Student: The target is a DUF6455 domain-containing protein from Rhodobacterales: MSDRETLRRHAGLVDKMATTLGVDLQEVAIEGSLRFDEISDAVLRCAECPNPGHCEAFLARYPAASKAPEYCRNTELLSRLIP

The starting nanobody, numbered sequentially along its chain, is: QVQLVETGGGLVQPGGSLRLSCTASGFTISEYDMRWVRQAPGKGLEWLSGIMAVLDIETYADSVKGRFTISRDNAKNTLYLQMNSLQPDDTAVYFCAAERLFAAGGGRFTRSPPYWGQGTQVTVSS

Modelled complex:
């Protein structure tokens, strides 16, 4: 079990990190700035993150931030989407 | 066995509307990343729209944004594509596809090979 839960956990982390950086993933996807495969790639990259516990603690502590933690493998994607 | 069946295609005049359906059997569509693609005569596959299982995010290609709407009804295990303002260059065979992300072992995650439907023909002509 946990493989499906792991993917759902990390999909949630991608979405929460985007929100914390001021990015609404649904809005950017509707606008065409975020493609379907880029979302899948972001989830796959996040699922292999070595620091999910730190990421969760960071997101719990900071409702807004100017940048993701240095280990975040989605920094390049998220930086492109910040307005 | 796993199957996707598209229905709802047909002949429509320019400016018209159609709603395509893609009914799944053998799996639950809410657990899969679902997408619509099309293939116009003599052309390659064009991705149109998708909806992610784990994030429920809708995405659209620029060519159909504002005219097409993806949706799903989990109770009916069916994916939909509402197509408005159809034009002759929308003429194509329309396919739905299902794939999911999964653990590949060794702490890695990847994409499954997609399941495909057989397609439904949409023809936009006077």
């Amino acid at each position: 079990m946990s493989d499906r839960e792991t993917l759902r956990r990390h999909a949630g982390l991608v979405d929460k990190m985007a929100t914390t950086l001021g990015v609404d993933l649904q809005e950017v996807a509707i606008e065409g700035s975020l493609r379907f495969d880029e979302i899948s790639d972001a989830v796959l990259r996040c699922a292999e993150c070595p620091n999910p516990g730190h990421c969760e603690a960071f997101l719990a502590r900071y409702p807004a931030a100017s940048k993701a933690p240095e280990y975040c493998r989605n920094t390049e994607l998220l930086s492109r989407l910040i307005p | 066995q796993v199957q996707l069946v598209e229905t709802g295609g047909g002949l429509v005049q320019p400016g018209g509307s159609l709603r395509l359906s893609c009914t799944a059997s053998g799996f639950t569509i809410s657990e899969y990343d679902m997408r619509w693609v099309r293939q116009a005569p003599g052309k390659g596959l064009e991705w149109l729209s998708g909806i992610m299982a784990v994030l429920d995010i809708e995405t659209y290609a620029d060519s159909v944004k504002g005219r097409f709407t993806i949706s799903r009804d989990n109770a009916k295990n069916t994916l939909y594509l509402q197509m408005n303002s159809l034009q002759p260059d929308d003429t194509a065979v329309y396919f739905c596809a299902a794939e999911r992300l999964f653990a590949a072992g060794g702490g890695r995650f990847t994409r499954s090979p997609p399941y495909w439907g057989q397609g439904t023909q949409v023809t936009v002509s006077s």

All structures and binding outcomes here are predictions, not measurements.

Suppose the binder carries Glu99Arg + Gly107Asp. Does it become a poorer binder?

Tutor: No, it is predicted to be about as good as before. In CDR3, Glu99 sits near the target's Asp37, another negative charge. Arginine removes that pairing but finds no steady partner, and position 107 only grazes the target's Glu48 either way. The starting design remains the reference.

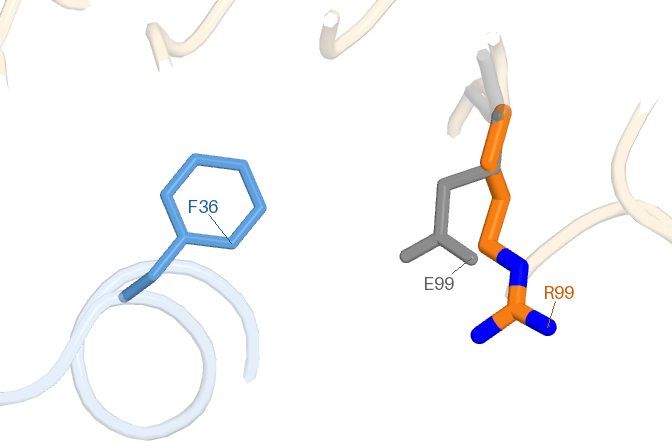
Glu99Arg beside target Phe36, with the old side chain gray, the new one orange and the target blue. In every panel, a dashed line is a polar contact in that particular model; the text follows the consensus of the predictions, so the two can differ.

Student: How does Thr110Val look for binding?

Tutor: Promising: predicted binding improves, and this mutant becomes the reference. Valine replaces threonine's hydroxyl with a methyl group, but both residues merely brush the target's Leu44, so the contacts do not explain the gain.

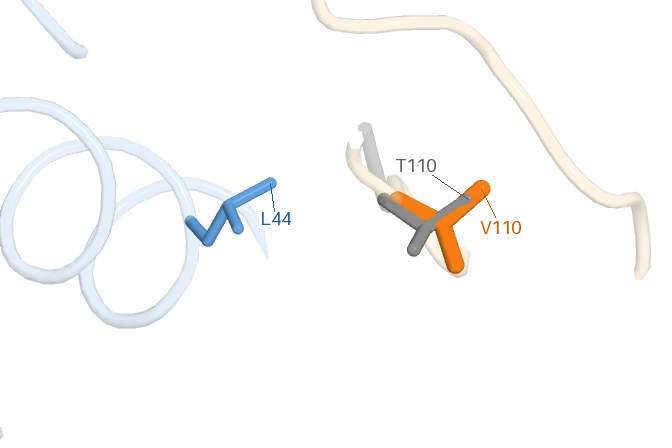
Thr110Val beside target Leu44.

Student: Does Val54Leu + Glu58Lys reduce affinity for the target?

Tutor: No, modelled affinity seems to increase, and both CDR2 substitutions join the reference. Val54 rests against the target's Arg8 and Ala11, and the longer leucine reaches Leu7 too. Position 58 reverses charge but keeps its backbone hydrogen bond to the target's Gln26. Elsewhere, binder Leu101 and Arg111 gain contact with target Ser40. The extra reach may help, but neither substitution can be credited alone.

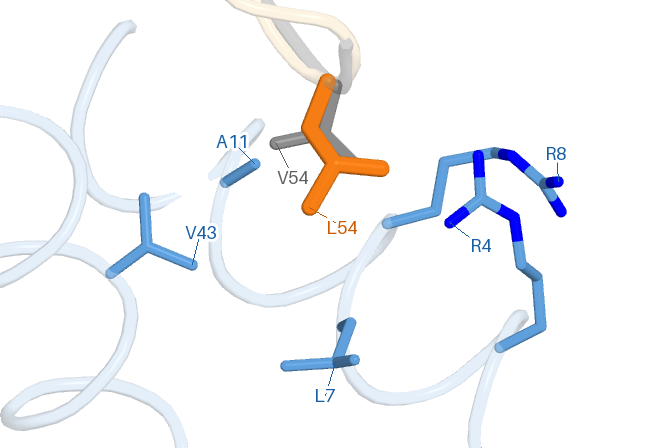
Val54Leu with target Arg4, Leu7, Arg8, Ala11 and Val43.

Student: Suppose Gly107Thr is present. Is the binder poorer for it?

Tutor: No, it is expected to bind about as well. Glycine skims the target's Glu48, and threonine adds only a glancing contact with Ala47. The reference keeps glycine.

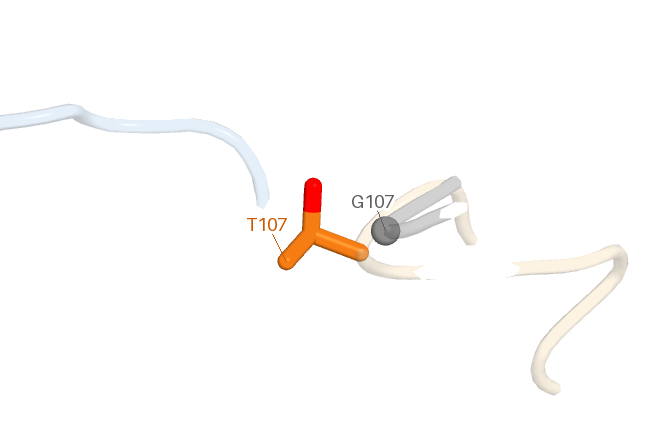
Gly107Thr in the binder's CDR3.

Student: How does Ile57Gln + Thr59Ile look?

Tutor: Poor; computed binding deteriorates sharply, and the reference stands. Ile57 lies against the target's Leu25, Gln26 and Ile39, and glutamine loses Ile39. Ile59 settles against target Ala29 and Phe36 more closely than threonine does, while binder Tyr60 loses target Ile30. A polar amide probably suits the greasy patch at position 57 badly, though the two substitutions are not separated.

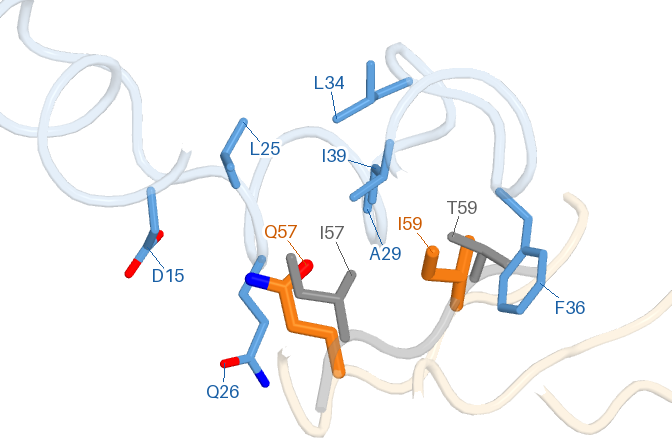
Ile57Gln + Thr59Ile with target residues including Leu25, Gln26, Ala29, Phe36 and Ile39.

Student: Does Leu54Asp reduce affinity?

Tutor: No, predicted affinity seems steady. Aspartate gives up the target's Leu7 and Ala11, stays against Arg8 and forms a salt bridge with Arg4. This helix offers both nonpolar surface and positive charge, so one kind of contact plausibly compensates for the other. Leu54 stays in the reference.

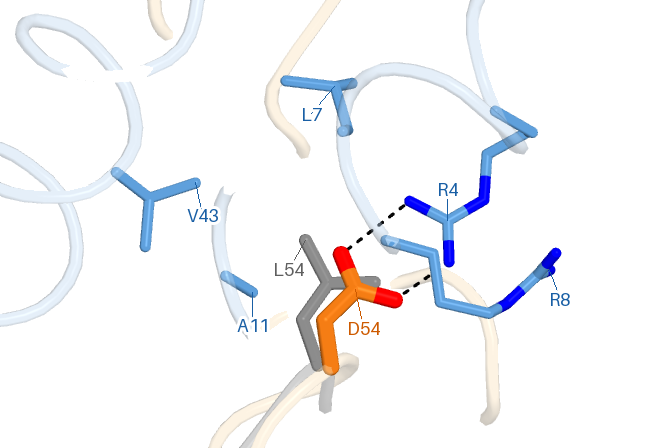
Leu54Asp with target Arg4, Leu7, Arg8, Ala11 and Val43.

Student: Suppose the mutant is Asp33Ala. Is it a poorer binder?

Tutor: No, it is modelled as about equally good, so the reference is unchanged. Either CDR1 residue leans on the target's Phe36, suggesting that the carboxylate is dispensable. Other contacts rearrange: binder Met52 trades target Phe36 for Val43, and binder Arg111 gains a salt bridge with target Asp37.

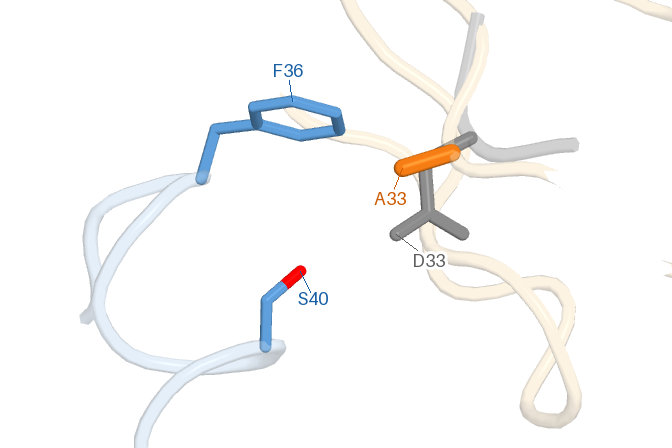
Asp33Ala with target Phe36 and Ser40.

Student: How does Leu55Gly + Lys58Thr + Arg111Gly look for binding?

Tutor: Poor; predicted binding falls a long way, and none is kept. In the reference, Leu55 covers the target's Ala11 and Asp15, and Lys58 bonds through its backbone to target Gln26. Arg111 forms a salt bridge with target Asp41 and hydrogen bonds to Ser40 and the Asp37 backbone. Glycines cannot supply those side-chain contacts, which probably matters. However, this mutant cannot be placed reliably on the target, so its contacts are unknown, as is each substitution's share of the loss.

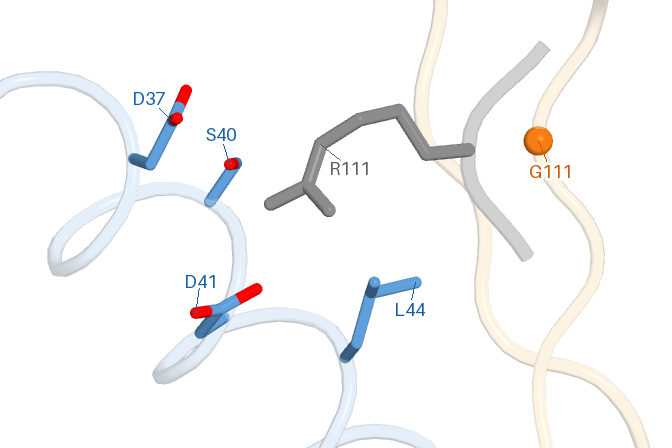
Arg111Gly, with the mutant laid onto the reference pose, beside target Asp37, Ser40, Asp41 and Leu44.

Student: Does Phe109Val lower the binder's affinity?

Tutor: Yes, computed affinity seems to decrease, so Phe109 stays. This CDR3 ring spans the target's Asp3, Thr6, Leu7 and Ala47. Valine keeps Leu7 and Ala47 and adds Leu44 and a backbone hydrogen bond to Glu48, but loses Asp3 and Thr6. The new contacts apparently cannot replace the ring's broad coverage.

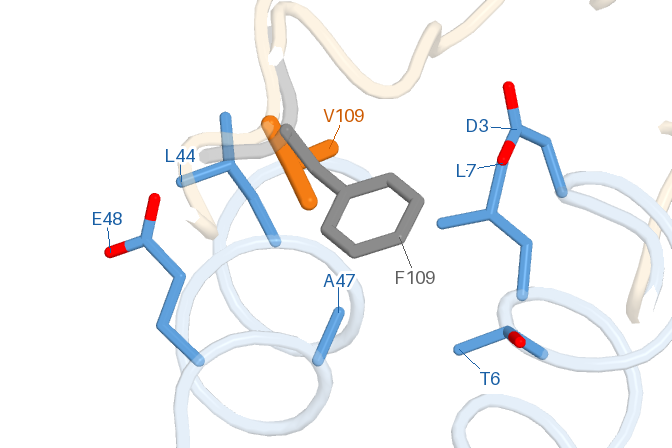
Phe109Val with target Asp3, Thr6, Leu7, Leu44, Ala47 and Glu48.

Student: Suppose Met34Tyr + Lys58Trp is present. Does binding suffer?

Tutor: No, it is predicted to be much the same, and neither is carried forward. Position 34 hardly meets the target's Phe36 with either residue. Trp58 keeps the backbone hydrogen bond to target Gln26 and also rests against it, while binder Leu54 loses target Ala11. A bond made through the backbone may explain why such different side chains fit at 58.

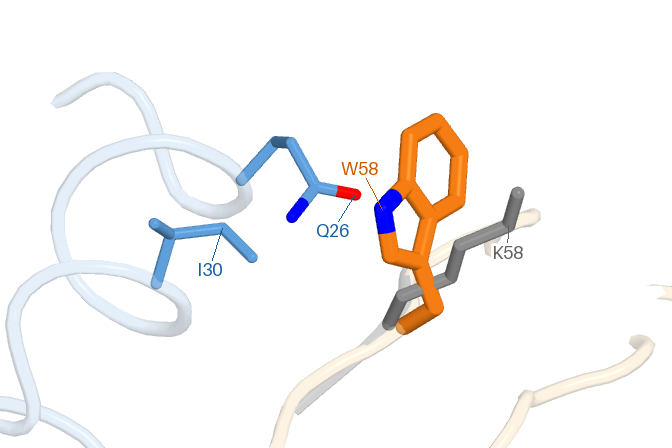
Lys58Trp with target Gln26 and Ile30.

Student: How does Leu101Ser look?

Tutor: Poor; modelled binding deteriorates greatly, so the reference keeps leucine. From CDR3, Leu101 nestles among the target's Leu7, Ser40, Val43 and Leu44. Small, polar serine holds no lasting contact there. The binder also shifts, and its Arg35 and Trp47 come off target Phe36. This suggests that Leu101 is a hydrophobic anchor that helps position the rest of the interface.

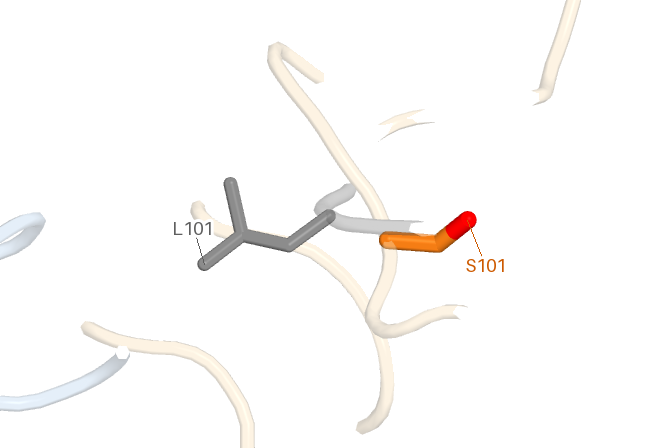
Leu101Ser, with the reference binder laid onto the mutant's pose.

Student: Does Met52Gly + Ile57Trp reduce affinity?

Tutor: Yes, predicted affinity drops steeply, and the reference stands. Met52 covers the target's Phe36, Ile39 and Ser40, whereas glycine only grazes Phe36. Trp57 retains isoleucine's partners and adds target Asp15, but binder Trp47 loses target Phe36. A gap at 52, crowding at 57, or both could be responsible.

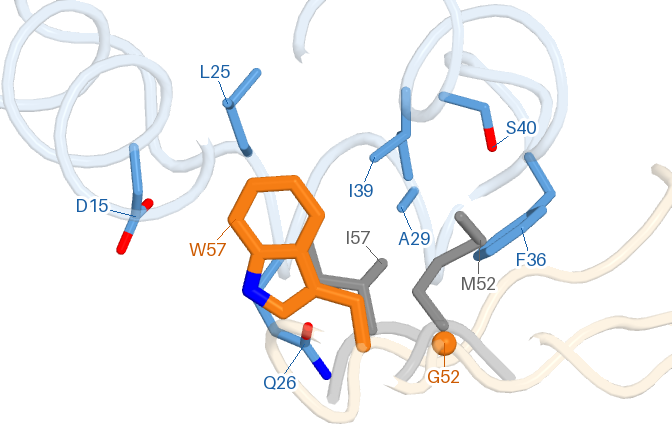
Met52Gly + Ile57Trp with target residues including Asp15, Leu25, Gln26, Phe36, Ile39 and Ser40.

Student: Suppose Met52Val is present instead. Is that a poorer binder?

Tutor: No, it is predicted to be a better one, and it becomes the reference. Valine holds the target's Phe36 and Ile39 while letting go of Ser40. No added contact explains the gain; perhaps a compact, branched side chain fits this nonpolar patch with less freedom to lose than flexible methionine.

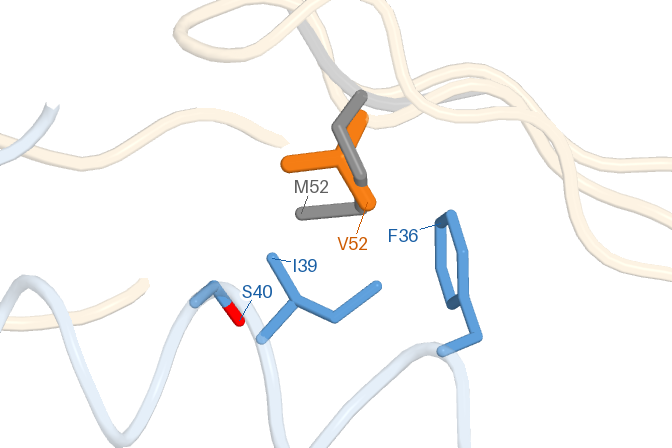
Met52Val with target Phe36, Ile39 and Ser40.

Student: How does Val52Ile look for binding?

Tutor: Unremarkable, with computed binding essentially unchanged. Isoleucine branches as valine does and meets the same target residues, Phe36 and Ile39. Its extra carbon seems to be tolerated without adding anything, and Val52 stays.

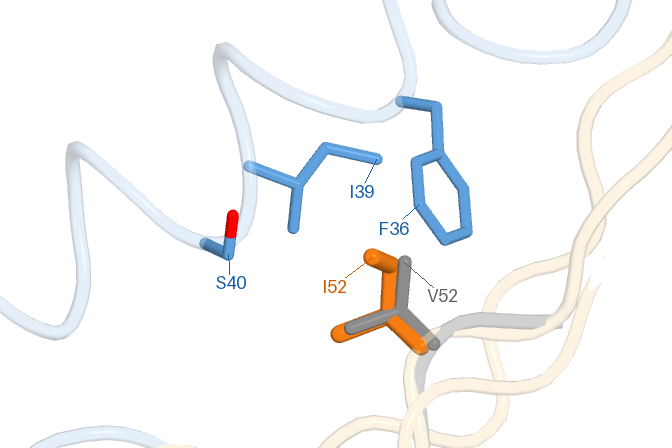
Val52Ile with target Phe36, Ile39 and Ser40.

Student: Does Arg108Glu + Arg111Thr reduce affinity?

Tutor: Yes, modelled affinity seems to decrease, so both arginines stay. Thr111 just brushes the target's Leu44 and loses arginine's bonds to Asp37, Ser40 and Asp41. Position 108 skims target Glu48 before and after. The lost polar network is the likelier cause, although placing a negative charge near Glu48 could contribute.

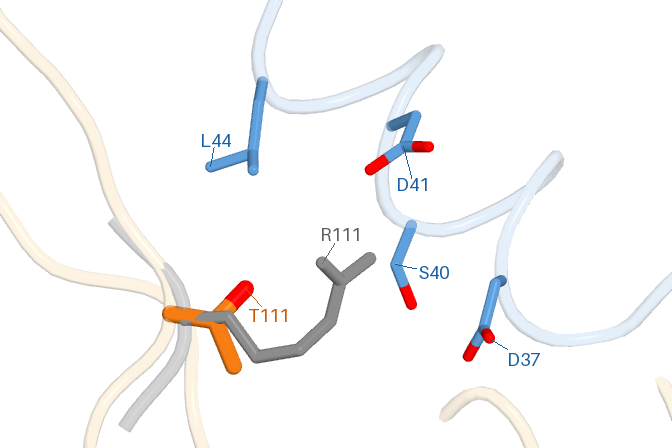
Arg111Thr with target Asp37, Ser40, Asp41 and Leu44.

Student: Suppose the binder has Asp56Asn + Arg111Lys. Does it bind more poorly?

Tutor: No, it is expected to do about as well, and the reference is unchanged. Lys111 forms salt bridges with the target's Asp37 and Asp41, hydrogen bonds to Ser40 and lies along Leu44. Either long, positive side chain appears to suit this acidic stretch. Position 56 remains only faintly in touch with target Gln26.

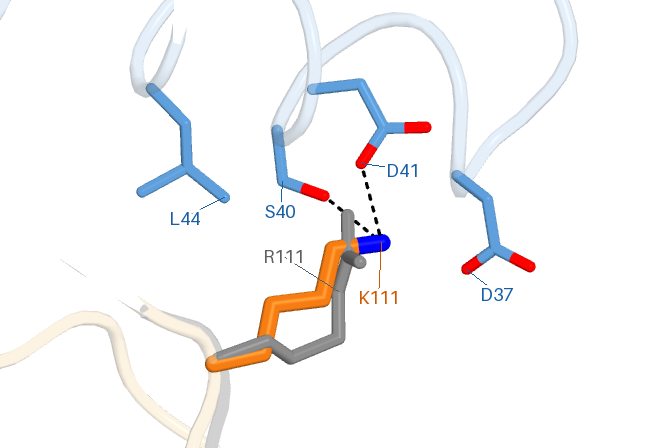
Arg111Lys with target Asp37, Ser40, Asp41 and Leu44.

Student: How does Leu101Phe look?

Tutor: Poor; predicted binding deteriorates, and leucine stays. Phenylalanine still meets the target's Leu7, Ser40 and Leu44 but loses Val43. Binder Ala103 also loses target Asp3, and binder Arg111 its hydrogen bond to Ser40. Taken with the serine mutant, this suggests that the site needs the right shape as well as hydrophobicity.

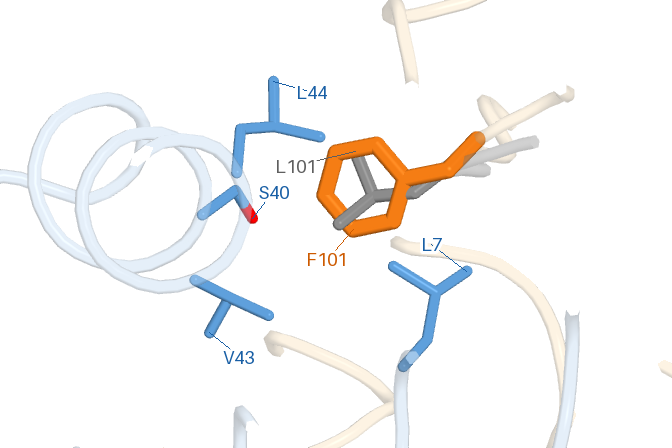
Leu101Phe with target Leu7, Ser40, Val43 and Leu44.

Student: Does Ile29Phe + Asp56Asn + Phe102Val reduce affinity?

Tutor: No, computed affinity seems to increase, and this mutant becomes the reference. Position 29 in CDR1 has no stable target contact either way, and position 56 still grazes target Gln26. Val102 gives up phenylalanine's faint touch on target Leu7, while binder Leu54 loses target Ala11. These contacts do not explain the gain, and no single substitution can claim it.

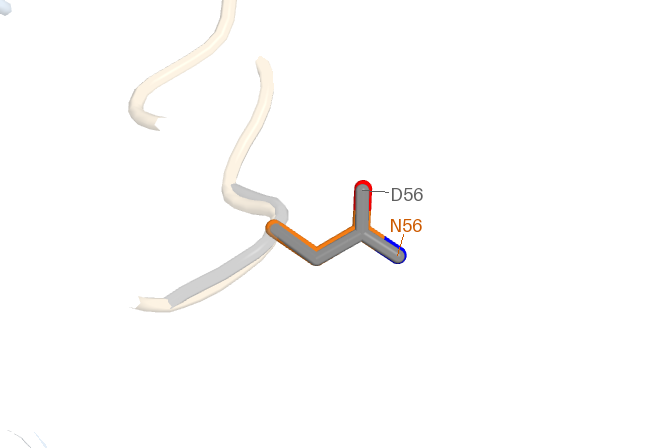
Asp56Asn in the binder's CDR2.

Student: Which design ranks highest overall?

Tutor: That mutant, which carries Ile29Phe + Met52Val + Val54Leu + Asp56Asn + Glu58Lys + Phe102Val + Thr110Val. It is predicted to bind far better than the start, with a confidently modelled interface. Its sequence is: QVQLVETGGGLVQPGGSLRLSCTASGFTFSEYDMRWVRQAPGKGLEWLSGIVALLNIKTYADSVKGRFTISRDNAKNTLYLQMNSLQPDDTAVYFCAAERLVAAGGGRFVRSPPYWGQGTQVTVSS

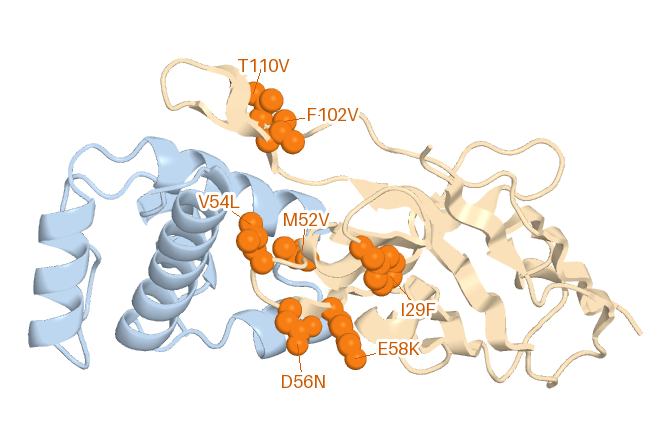
The whole final complex, with the target pale blue, the binder pale orange and side chains that differ from the start as orange spheres.

Student: What does this target want from a binder?

Tutor: The predictions favor well-fitted hydrophobic side chains against its helices, with a positive charge beside them. In CDR3, that means leucine at 101 against target Leu7, Val43 and Leu44, and phenylalanine at 109 reaching from target Asp3 to Ala47. Arginine or lysine at 111 suits the target's Asp37, Ser40 and Asp41.

In CDR2, they favor valine or isoleucine at 52 against target Phe36 and Ile39. Keeping Leu55 and Ile57 also looks prudent, though that evidence comes from combined substitutions. Binder positions 33, 54, 58 and 107 accept some variety, and valine is preferred to threonine at 110 for no evident structural reason.

The predictions argue against serine or phenylalanine at 101 and against shrinking 109 to valine. They also disfavor combinations that strip the side chain from 52 or 55, put glutamine or tryptophan at 57, or remove the positive charge at 111.